Reading a minibinder's interface with arsenate reductase

The starting design is a 72-residue minibinder that rests its second helix against a largely loop-built surface of arsenate reductase from Arcobacteraceae.

Target sequence: MQNIEIWHNQSCSKSNSAKDYLDSNKIAVKVRDYLDNPPSKEELKELLTKLNLKIKDIIRDSEKLYYDLDIQKIQDDENLLEIVSKNPILIQRPIIIGETKAFIARPPLKIEEILNEF

Starting design: MSEAEMKAAFRLGKNLYMLMAERLGQPFDHESGDLIDDVNDAIYEADERGERVSESLIRSFVRDALRRRANQ

A model of the two together, with the target as the first chain:
């Protein structure tokens, strides 16, 4: 199995469920507490390539900050990358990251199915 | 349900949460974001069980989330 990283939020039930599944199945994973150790713009760009998504696709519109910053009106992806790197609460979680692919482990995707992609 | 239908259901749940929370005088803050995420998860789980994901069912998920918050 390739090297796997999880961007984890311990207050999030889906993030905890994914972490618990990995631990229970003895899958070695690097855990990133991305709220305490925020990704840089460059890390986000690399992540987006592995996800095959755009920055808007990983932003949580359930978060108050999304509206405070009027994010739905921002068209420039470089500006969005800067905002998200400074405000990691906006990032959807958990994210399971392999060498060439990454996935957001929330419905419809399940952690066991994601692991089959690595 | 299709991916497009699921996204529409999530949007309805968020809009219902915001409307119903406003009527209850609850603030829109970080806890709201977590509760809306919970509503989205409940919508998906209902679809997985083969339940019809109606507006009425989504309202029940929102009501449960707001009740949990009120009890804190």
């Amino acid at each position: 199995m390739q090297n796997i990283e999880i961007w984890h939020n311990q207050s999030c039930s889906k993030s905890n469920s994914a972490k618990d599944y990995l631990d229970s199945n003895k899958i070695a994973v690097k855990v990133r507490d991305y709220l305490d150790n925020p990704p840089s713009k460059e890390e986000l760009k690399e992540l987006l390539t592995k996800l095959n998504l755009k920055i808007k696709d990983i932003i949580r519109d359930s978060e108050k900050l999304y509206y405070d910053l009027d994010i739905q009106k921002i068209q420039d992806d470089e500006n969005l990358l800067e905002i998200v790197s400074k405000n990691p609460i906006l990032i959807q979680r958990p994210i399971i990251i392999g060498e060439t692919k990454a996935f957001i482990a929330r419905p419809p995707l399940k952690i066991e199915e994601i692991l089959n992609e690595f | 349900m299709s991916e497009a239908e699921m996204k529409a259901a999530f949007r309805l749940g968020k809009n219902l949460y915001m409307l119903m929370a406003e009527r209850l005088g609850q603030p829109f803050d970080h806890e709201s974001g977590d509760l809306i995420d919970d509503v989205n998860d409940a919508i998906y789980e209902a679809d997985e069980r083969g339940e019809r994901v109606s507006e009425s069912l989504i309202r029940s998920f929102v009501r449960d989330a707001l009740r949990r918050r009120a009890n804190q």

Every structure and binding outcome described here comes from computation, and none from experiment.

Along the binder's helix 2, D34, D37, D41, E45 and E48 face the target's positively charged R60, R93, R106, K14 and K110. On the same helix, I36 lies against target S62, and Y44 against target P107 and P108. Binder M18 in helix 1, F28 in a loop and H30 in helix 2 gather around target E63, K64 and Y67. The binder also has its own K14, which pairs with target D61. Each mutant is made from, and compared with, the best design so far, called the baseline.

1. Q: Does D41P weaken or strengthen predicted binding? A: It weakens it greatly. In the baseline, binder D41 forms a salt bridge with target R106 and leans on target K14. With proline, the binder cannot be placed reliably. Proline removes the charge and lacks the backbone NH that a helix uses for hydrogen bonding, so either loss could be responsible. The baseline stands.

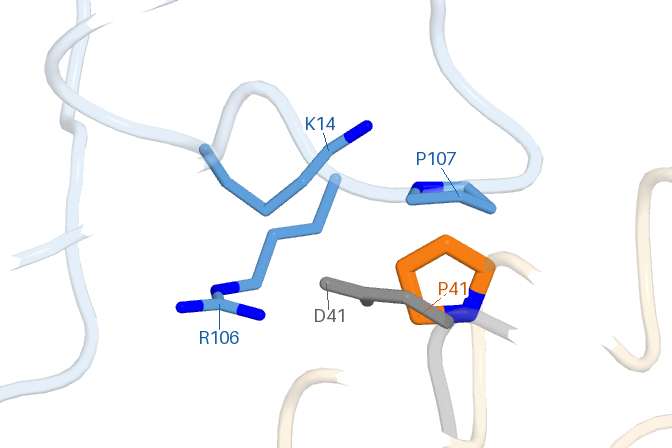
D41P, with the old side chain in gray, the new one in orange and target K14, R106 and P107 in blue. The close-ups each come from a single predicted structure, whose polar contacts are dashed; the text follows the consensus of the predictions, so the two can differ.

2. Q: How would you characterise the predicted outcome of F28W? A: Improved binding. The loop's phenylalanine rests against target K64 and Y67. Tryptophan keeps that contact, reaches target E63 and hydrogen bonds to the backbone of target S62. Its ring NH, a donor that phenylalanine lacks, plausibly supplies the advantage. Elsewhere, binder D38 gains a hydrogen bond to target S13. F28W joins the baseline.

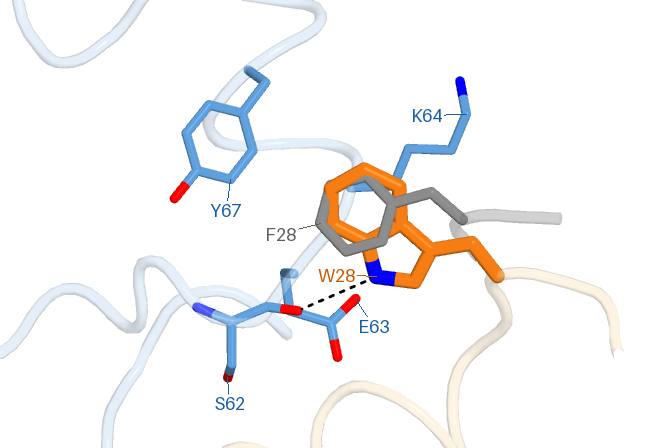
F28W beside target S62, E63, K64 and Y67.

3. Q: Would G33Q be worth keeping for binding purposes? A: Not especially; predicted binding barely changes. Binder G33, in helix 2, bonds to target S62 through its backbone. Glutamine lies against target R60, S62 and E63, bonding to the backbone of the latter two, and binder K14 also gains contacts. However, binder D37 and D38 lose their hydrogen bonds to target S62 and S13, so gains and losses may cancel. The baseline keeps glycine.

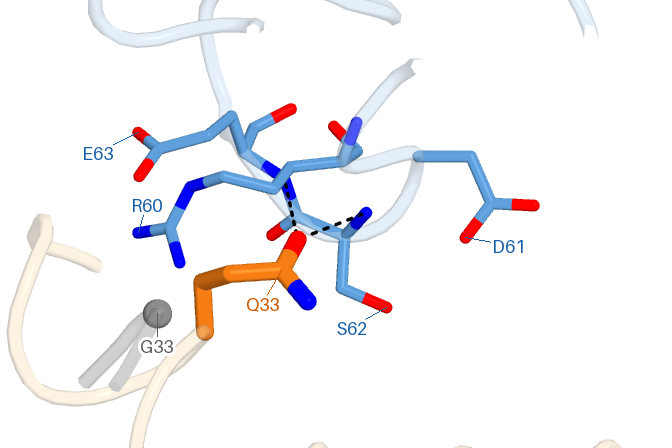
G33Q with target R60, D61, S62 and E63.

4. Q: Is the W28Y mutant predicted to strengthen or weaken binding? A: Neither; it stays about the same. Tyrosine gives up contact with target E63 and Y67 but retains K64 and the hydrogen bond to the S62 backbone. This suggests that an aromatic ring carrying a donor matters more than the breadth of its contact. Tryptophan stays.

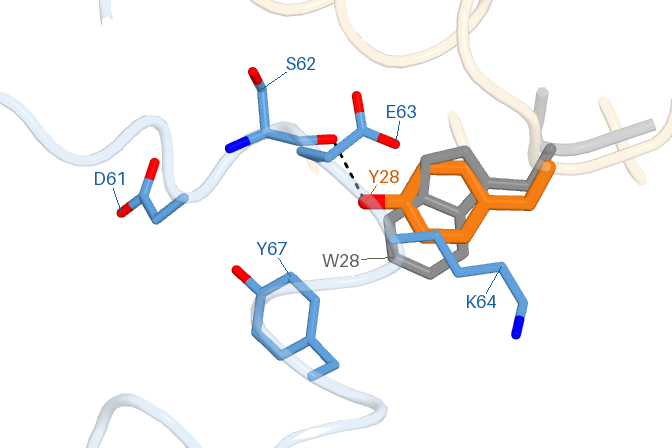
W28Y near target D61, S62, E63, K64 and Y67.

5. Q: Were the binder to carry D41Q, how would it fare against the baseline? A: Worse, by prediction. Aspartate here forms salt bridges with target K14 and R106 and touches P107, whereas neutral glutamine only hydrogen bonds to that lysine. Binder D37 picks up target R106, but binder D34 loses its bridge to target R60, and binder G33 and D37 lose their bonds to target S62. Polarity seems a poor substitute for charge, and the mutation is dropped.

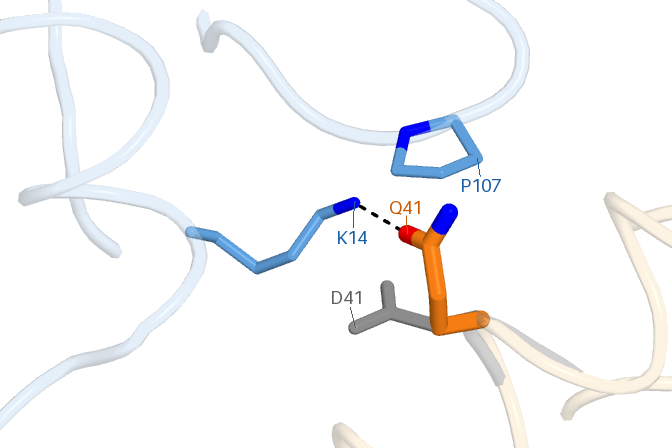
D41Q with target K14 and P107, the old binder laid onto the new pose.

6. Q: Following I36S, how does the binder compare with the baseline? A: It is predicted to bind far worse. Isoleucine in helix 2 sits against target S62, while the serine mutant yields no dependable bound arrangement. A small polar group may leave unfilled a space that needs hydrophobic bulk. Isoleucine remains.

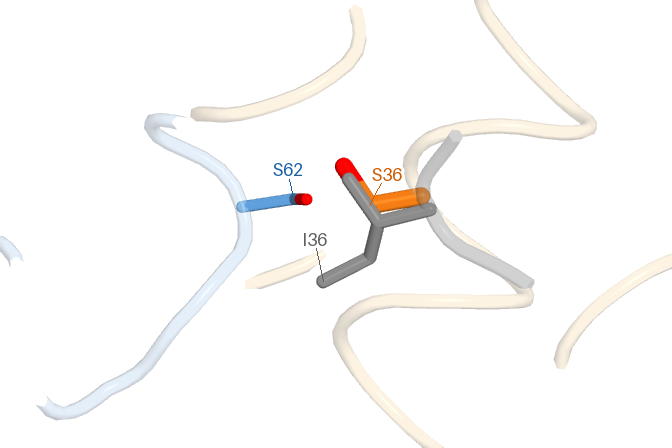
I36S beside target S62.

7. Q: Does D41M weaken or strengthen predicted binding? A: It weakens it sharply. Methionine still touches target K14, but cannot form aspartate's salt bridges to that lysine and target R106. As with glutamine, binder D37 takes up R106 while links from helix 2 to target R60 and S62 fall away. Nonpolar contact apparently cannot replace the charge pairing. The baseline is unchanged.

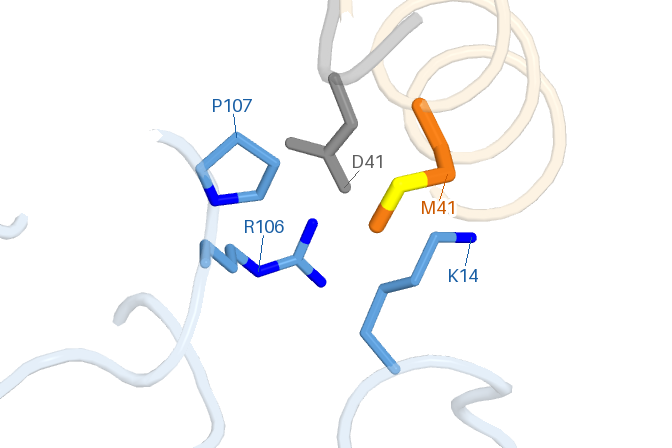
D41M with target K14, R106 and P107.

8. Q: What is the predicted binding outcome of D41L? A: Severely impaired binding. No trustworthy complex emerges, so there are no new contacts to compare with aspartate's bridges to target K14 and R106. Leucine is comfortable in helices, which suggests that proline's effect on the backbone was not the whole story at this position. Aspartate is retained.

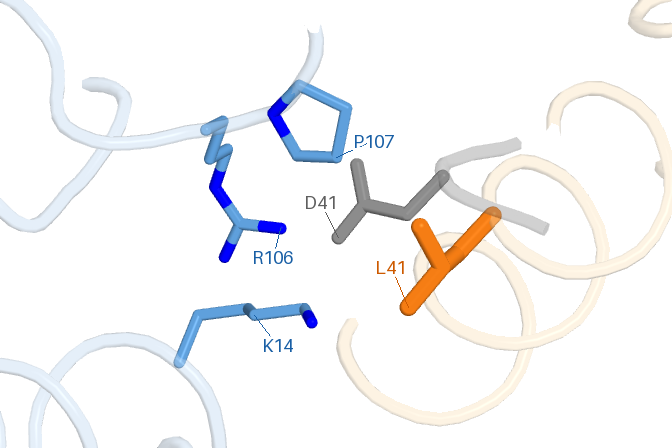
D41L with target K14, R106 and P107.

9. Q: If I36P were adopted, would it be worth keeping? A: No, predicted binding declines steeply. Where isoleucine meets target S62 in the baseline, proline leaves the binder's whole placement uncertain. It probably both distorts helix 2 and removes useful bulk. The mutation is set aside.

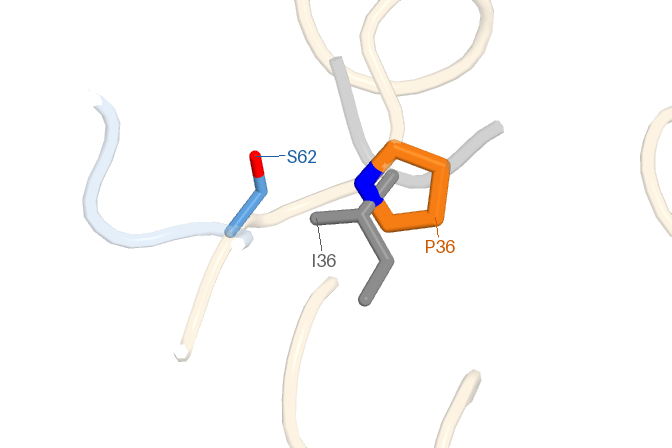
I36P beside target S62, the mutant laid onto the earlier design's pose.

10. Q: Is M18L predicted to strengthen or weaken binding? A: To strengthen it greatly. Neither this baseline's methionine nor the new leucine, in helix 1, touches the target consistently. Elsewhere, binder W28 settles against target S62, and binder D38 trades its bond to target S13 for a salt bridge with target K14, while binder D41 and Y44 lose some packing. These contacts do not clearly explain so large a gain; leucine may help the binder's helices fit together. M18L joins F28W in the baseline.

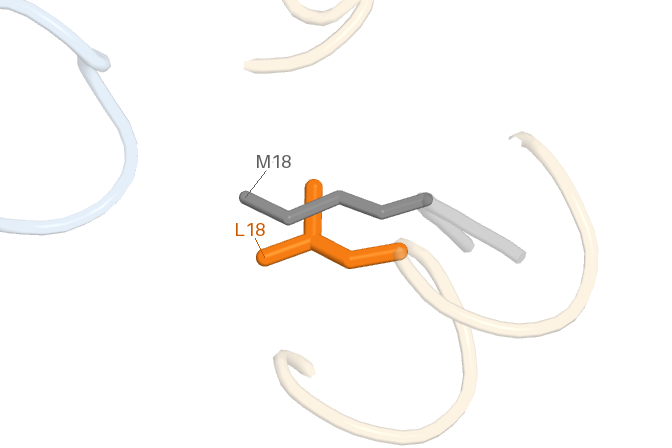
M18L, with no target residue close enough to be drawn.

11. Q: Were the binder now to carry W28F, how would it fare? A: It is expected to bind far worse than the baseline. Phenylalanine still meets target K64 and Y67, but loses contact with S62 and E63, including the hydrogen bond to the S62 backbone. The ring's donor appears to matter with leucine at binder position 18 too. Tryptophan is kept.

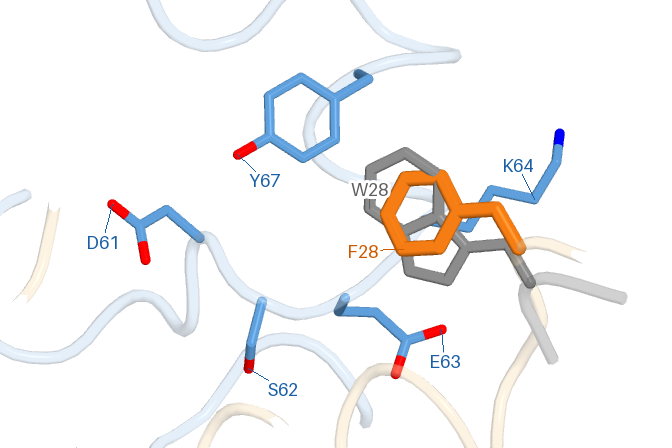
W28F near target D61, S62, E63, K64 and Y67.

12. Q: Following W28V, how does modelled binding compare with the baseline? A: It is far worse. Tryptophan spans target S62, E63, K64 and Y67, whereas valine only grazes K64. Short, branched and without a side-chain donor, valine seems unable either to cover the patch or to bond to its backbone. The baseline holds.

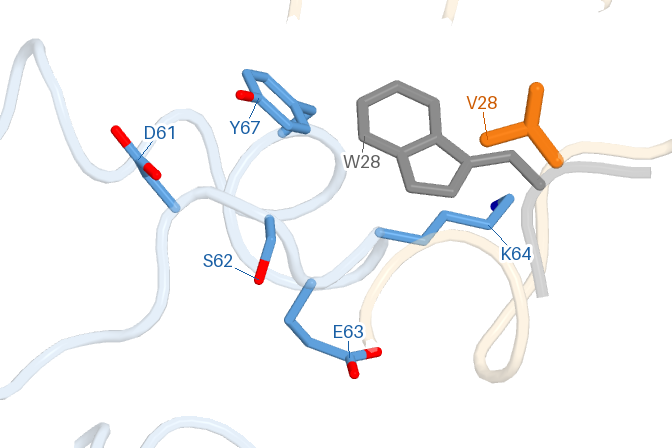
W28V near target D61, S62, E63, K64 and Y67.

13. Q: Does I36L weaken or strengthen predicted binding? A: Neither; it's steady. Leucine rests against target S62 as isoleucine does, so a similar hydrophobic volume seems sufficient. Binder D38 loses its salt bridges to target K14 and R106, perhaps offset by new hydrogen bonds from binder D34 and D38 to target S11 and S13. The baseline keeps isoleucine.

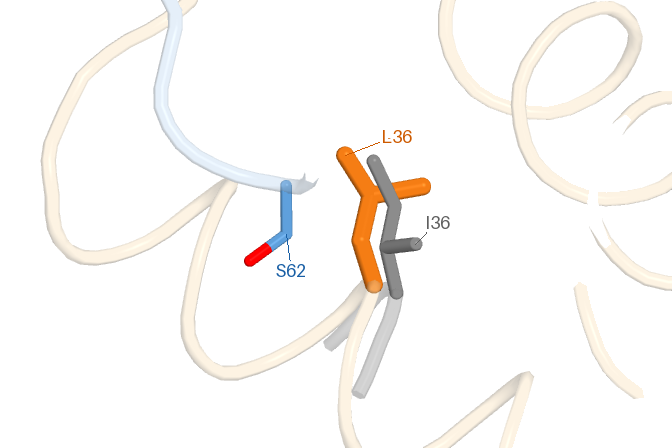
I36L beside target S62.

14. Q: How would you describe the computed outcome of I36V? A: Impaired binding. Valine still reaches target S62, but binder W28 no longer nestles against that serine. Being one carbon smaller than isoleucine or leucine, valine may support the surrounding interface less well, which fits the larger loss with serine. It is not carried forward.

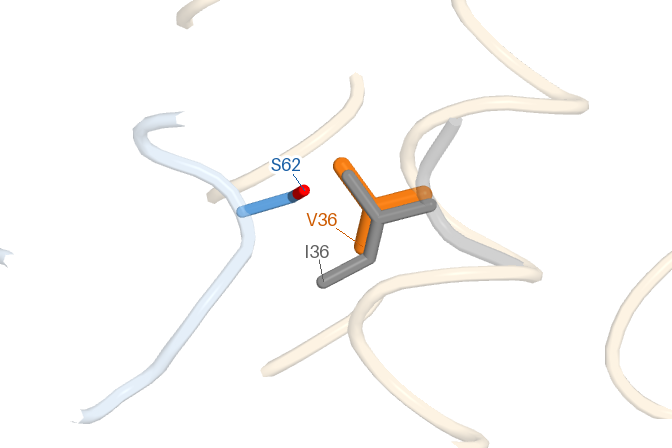
I36V beside target S62.

15. Q: Would W28Q be worth adopting? A: No, predicted binding falls a long way. Of tryptophan's target partners, glutamine retains only K64, and binder D38 also loses its bridge to target R106. Glutamine has a donor, yet makes no bond to the target's S62 backbone. The donor probably needs a rigid ring to position it. Tryptophan remains.

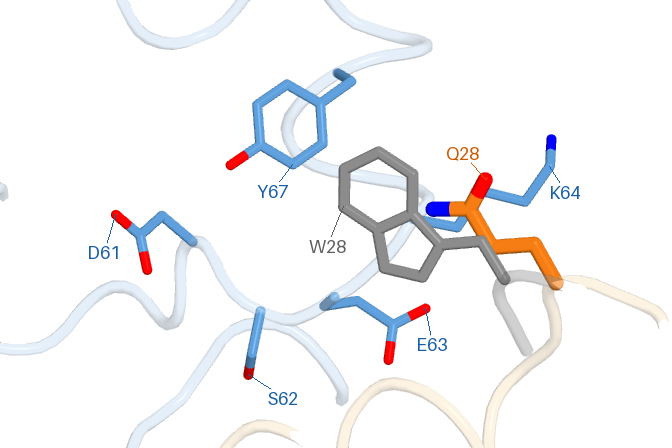
W28Q near target D61, S62, E63, K64 and Y67.

16. Q: Is the G33A mutant predicted to strengthen or weaken binding? A: To strengthen it. Alanine preserves glycine's backbone hydrogen bond to target S62 and adds close contact with S62 and E63. Its methyl group may fill a small gap and steady helix 2, without the lost hydrogen bonds that accompany glutamine. G33A enters the baseline alongside M18L and F28W.

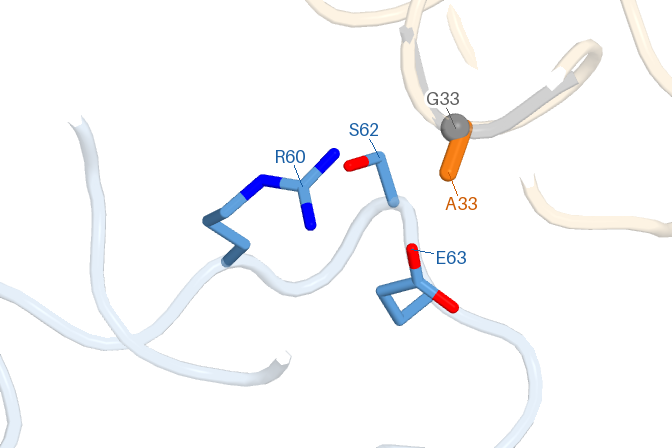
G33A with target R60, S62 and E63.

17. Q: Were this baseline to carry D41Q, how would it fare? A: Far worse, by prediction. Glutamine touches and hydrogen bonds to target K14, but aspartate's salt bridges to target K14 and R106 are gone. Binder D38 also loses R106, and a new bridge from binder E48 to target K110 does not make up the difference. Charge again appears to be what counts, and aspartate stays.

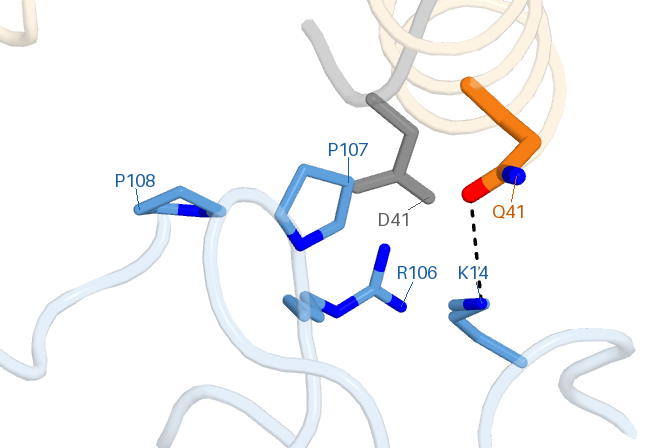
D41Q with target K14, R106, P107 and P108.

18. Q: Following D37E, how does the binder compare with the baseline? A: It is predicted to bind worse. This helix 2 aspartate bridges to target R60 and hydrogen bonds to target S62. Glutamate bonds to target S62 and Q92, but loses R60 and comes close to the target's negatively charged D61. The extra carbon seems to carry the same charge into a less favorable spot. The mutation is dropped.

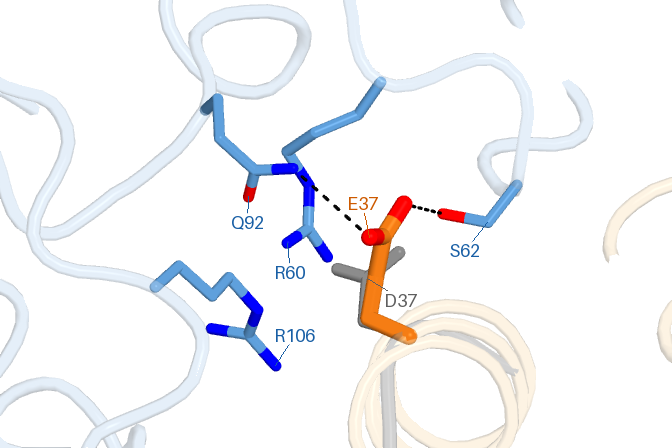
D37E with target R60, S62, Q92 and R106.

19. Q: Does D34Q weaken or strengthen predicted binding? A: It weakens it greatly. Aspartate ties helix 2 to target R60 and R93 through salt bridges, which glutamine exchanges for a hydrogen bond to the backbone of target S11. Binder W28, A33 and D37 each lose an interaction with target S62, although new salt bridges form elsewhere. The charge may therefore hold this part of the binder in register. The baseline stands.

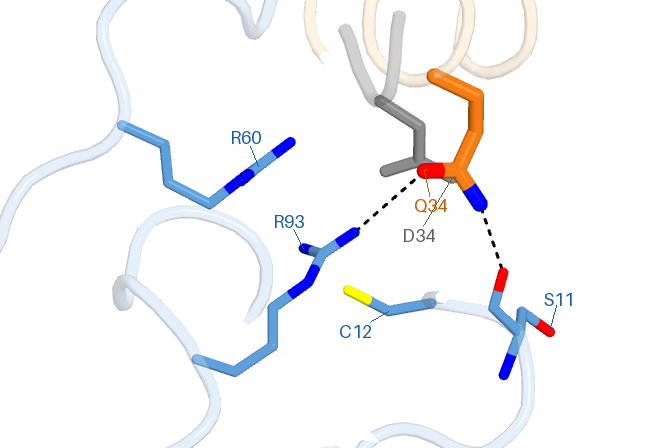
D34Q with target S11, C12, R60 and R93.

The best design overall carries M18L, F28W and G33A. It is predicted to bind far better than the starting design, and its interface is modelled with confidence.

Final design: MSEAEMKAAFRLGKNLYLLMAERLGQPWDHESADLIDDVNDAIYEADERGERVSESLIRSFVRDALRRRANQ

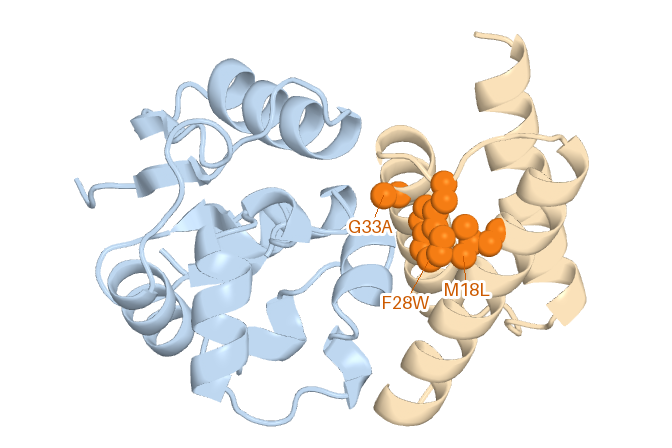
The whole final complex, with the target in pale blue, the binder in pale orange and the side chains that differ from the start as orange spheres.

What, then, does this target want from a binder? The predictions favor an acidic helix with precisely placed charges: binder D34 facing target R60 and R93, binder D37 facing target R60, and binder D41 facing target K14 and R106. Binder D38 shares those last partners, and binder Y44 and E45 lie against target P107, though these positions are not tested by mutation.

Around target S62, the predictions favor a close fit. Binder position 28 does best with an aromatic ring that can donate a hydrogen bond to the target's backbone: tryptophan, or tyrosine in the one setting tried. Position 33 prefers alanine, and position 36 a hydrophobic side chain the size of isoleucine or leucine. Leucine is favored at position 18 even without steady target contact.

The predictions argue against uncharged residues at binder positions 34 and 41, a longer acid at 37, smaller side chains at 36, proline at 36 or 41, and a side chain at 28 that lacks either the ring or the donor.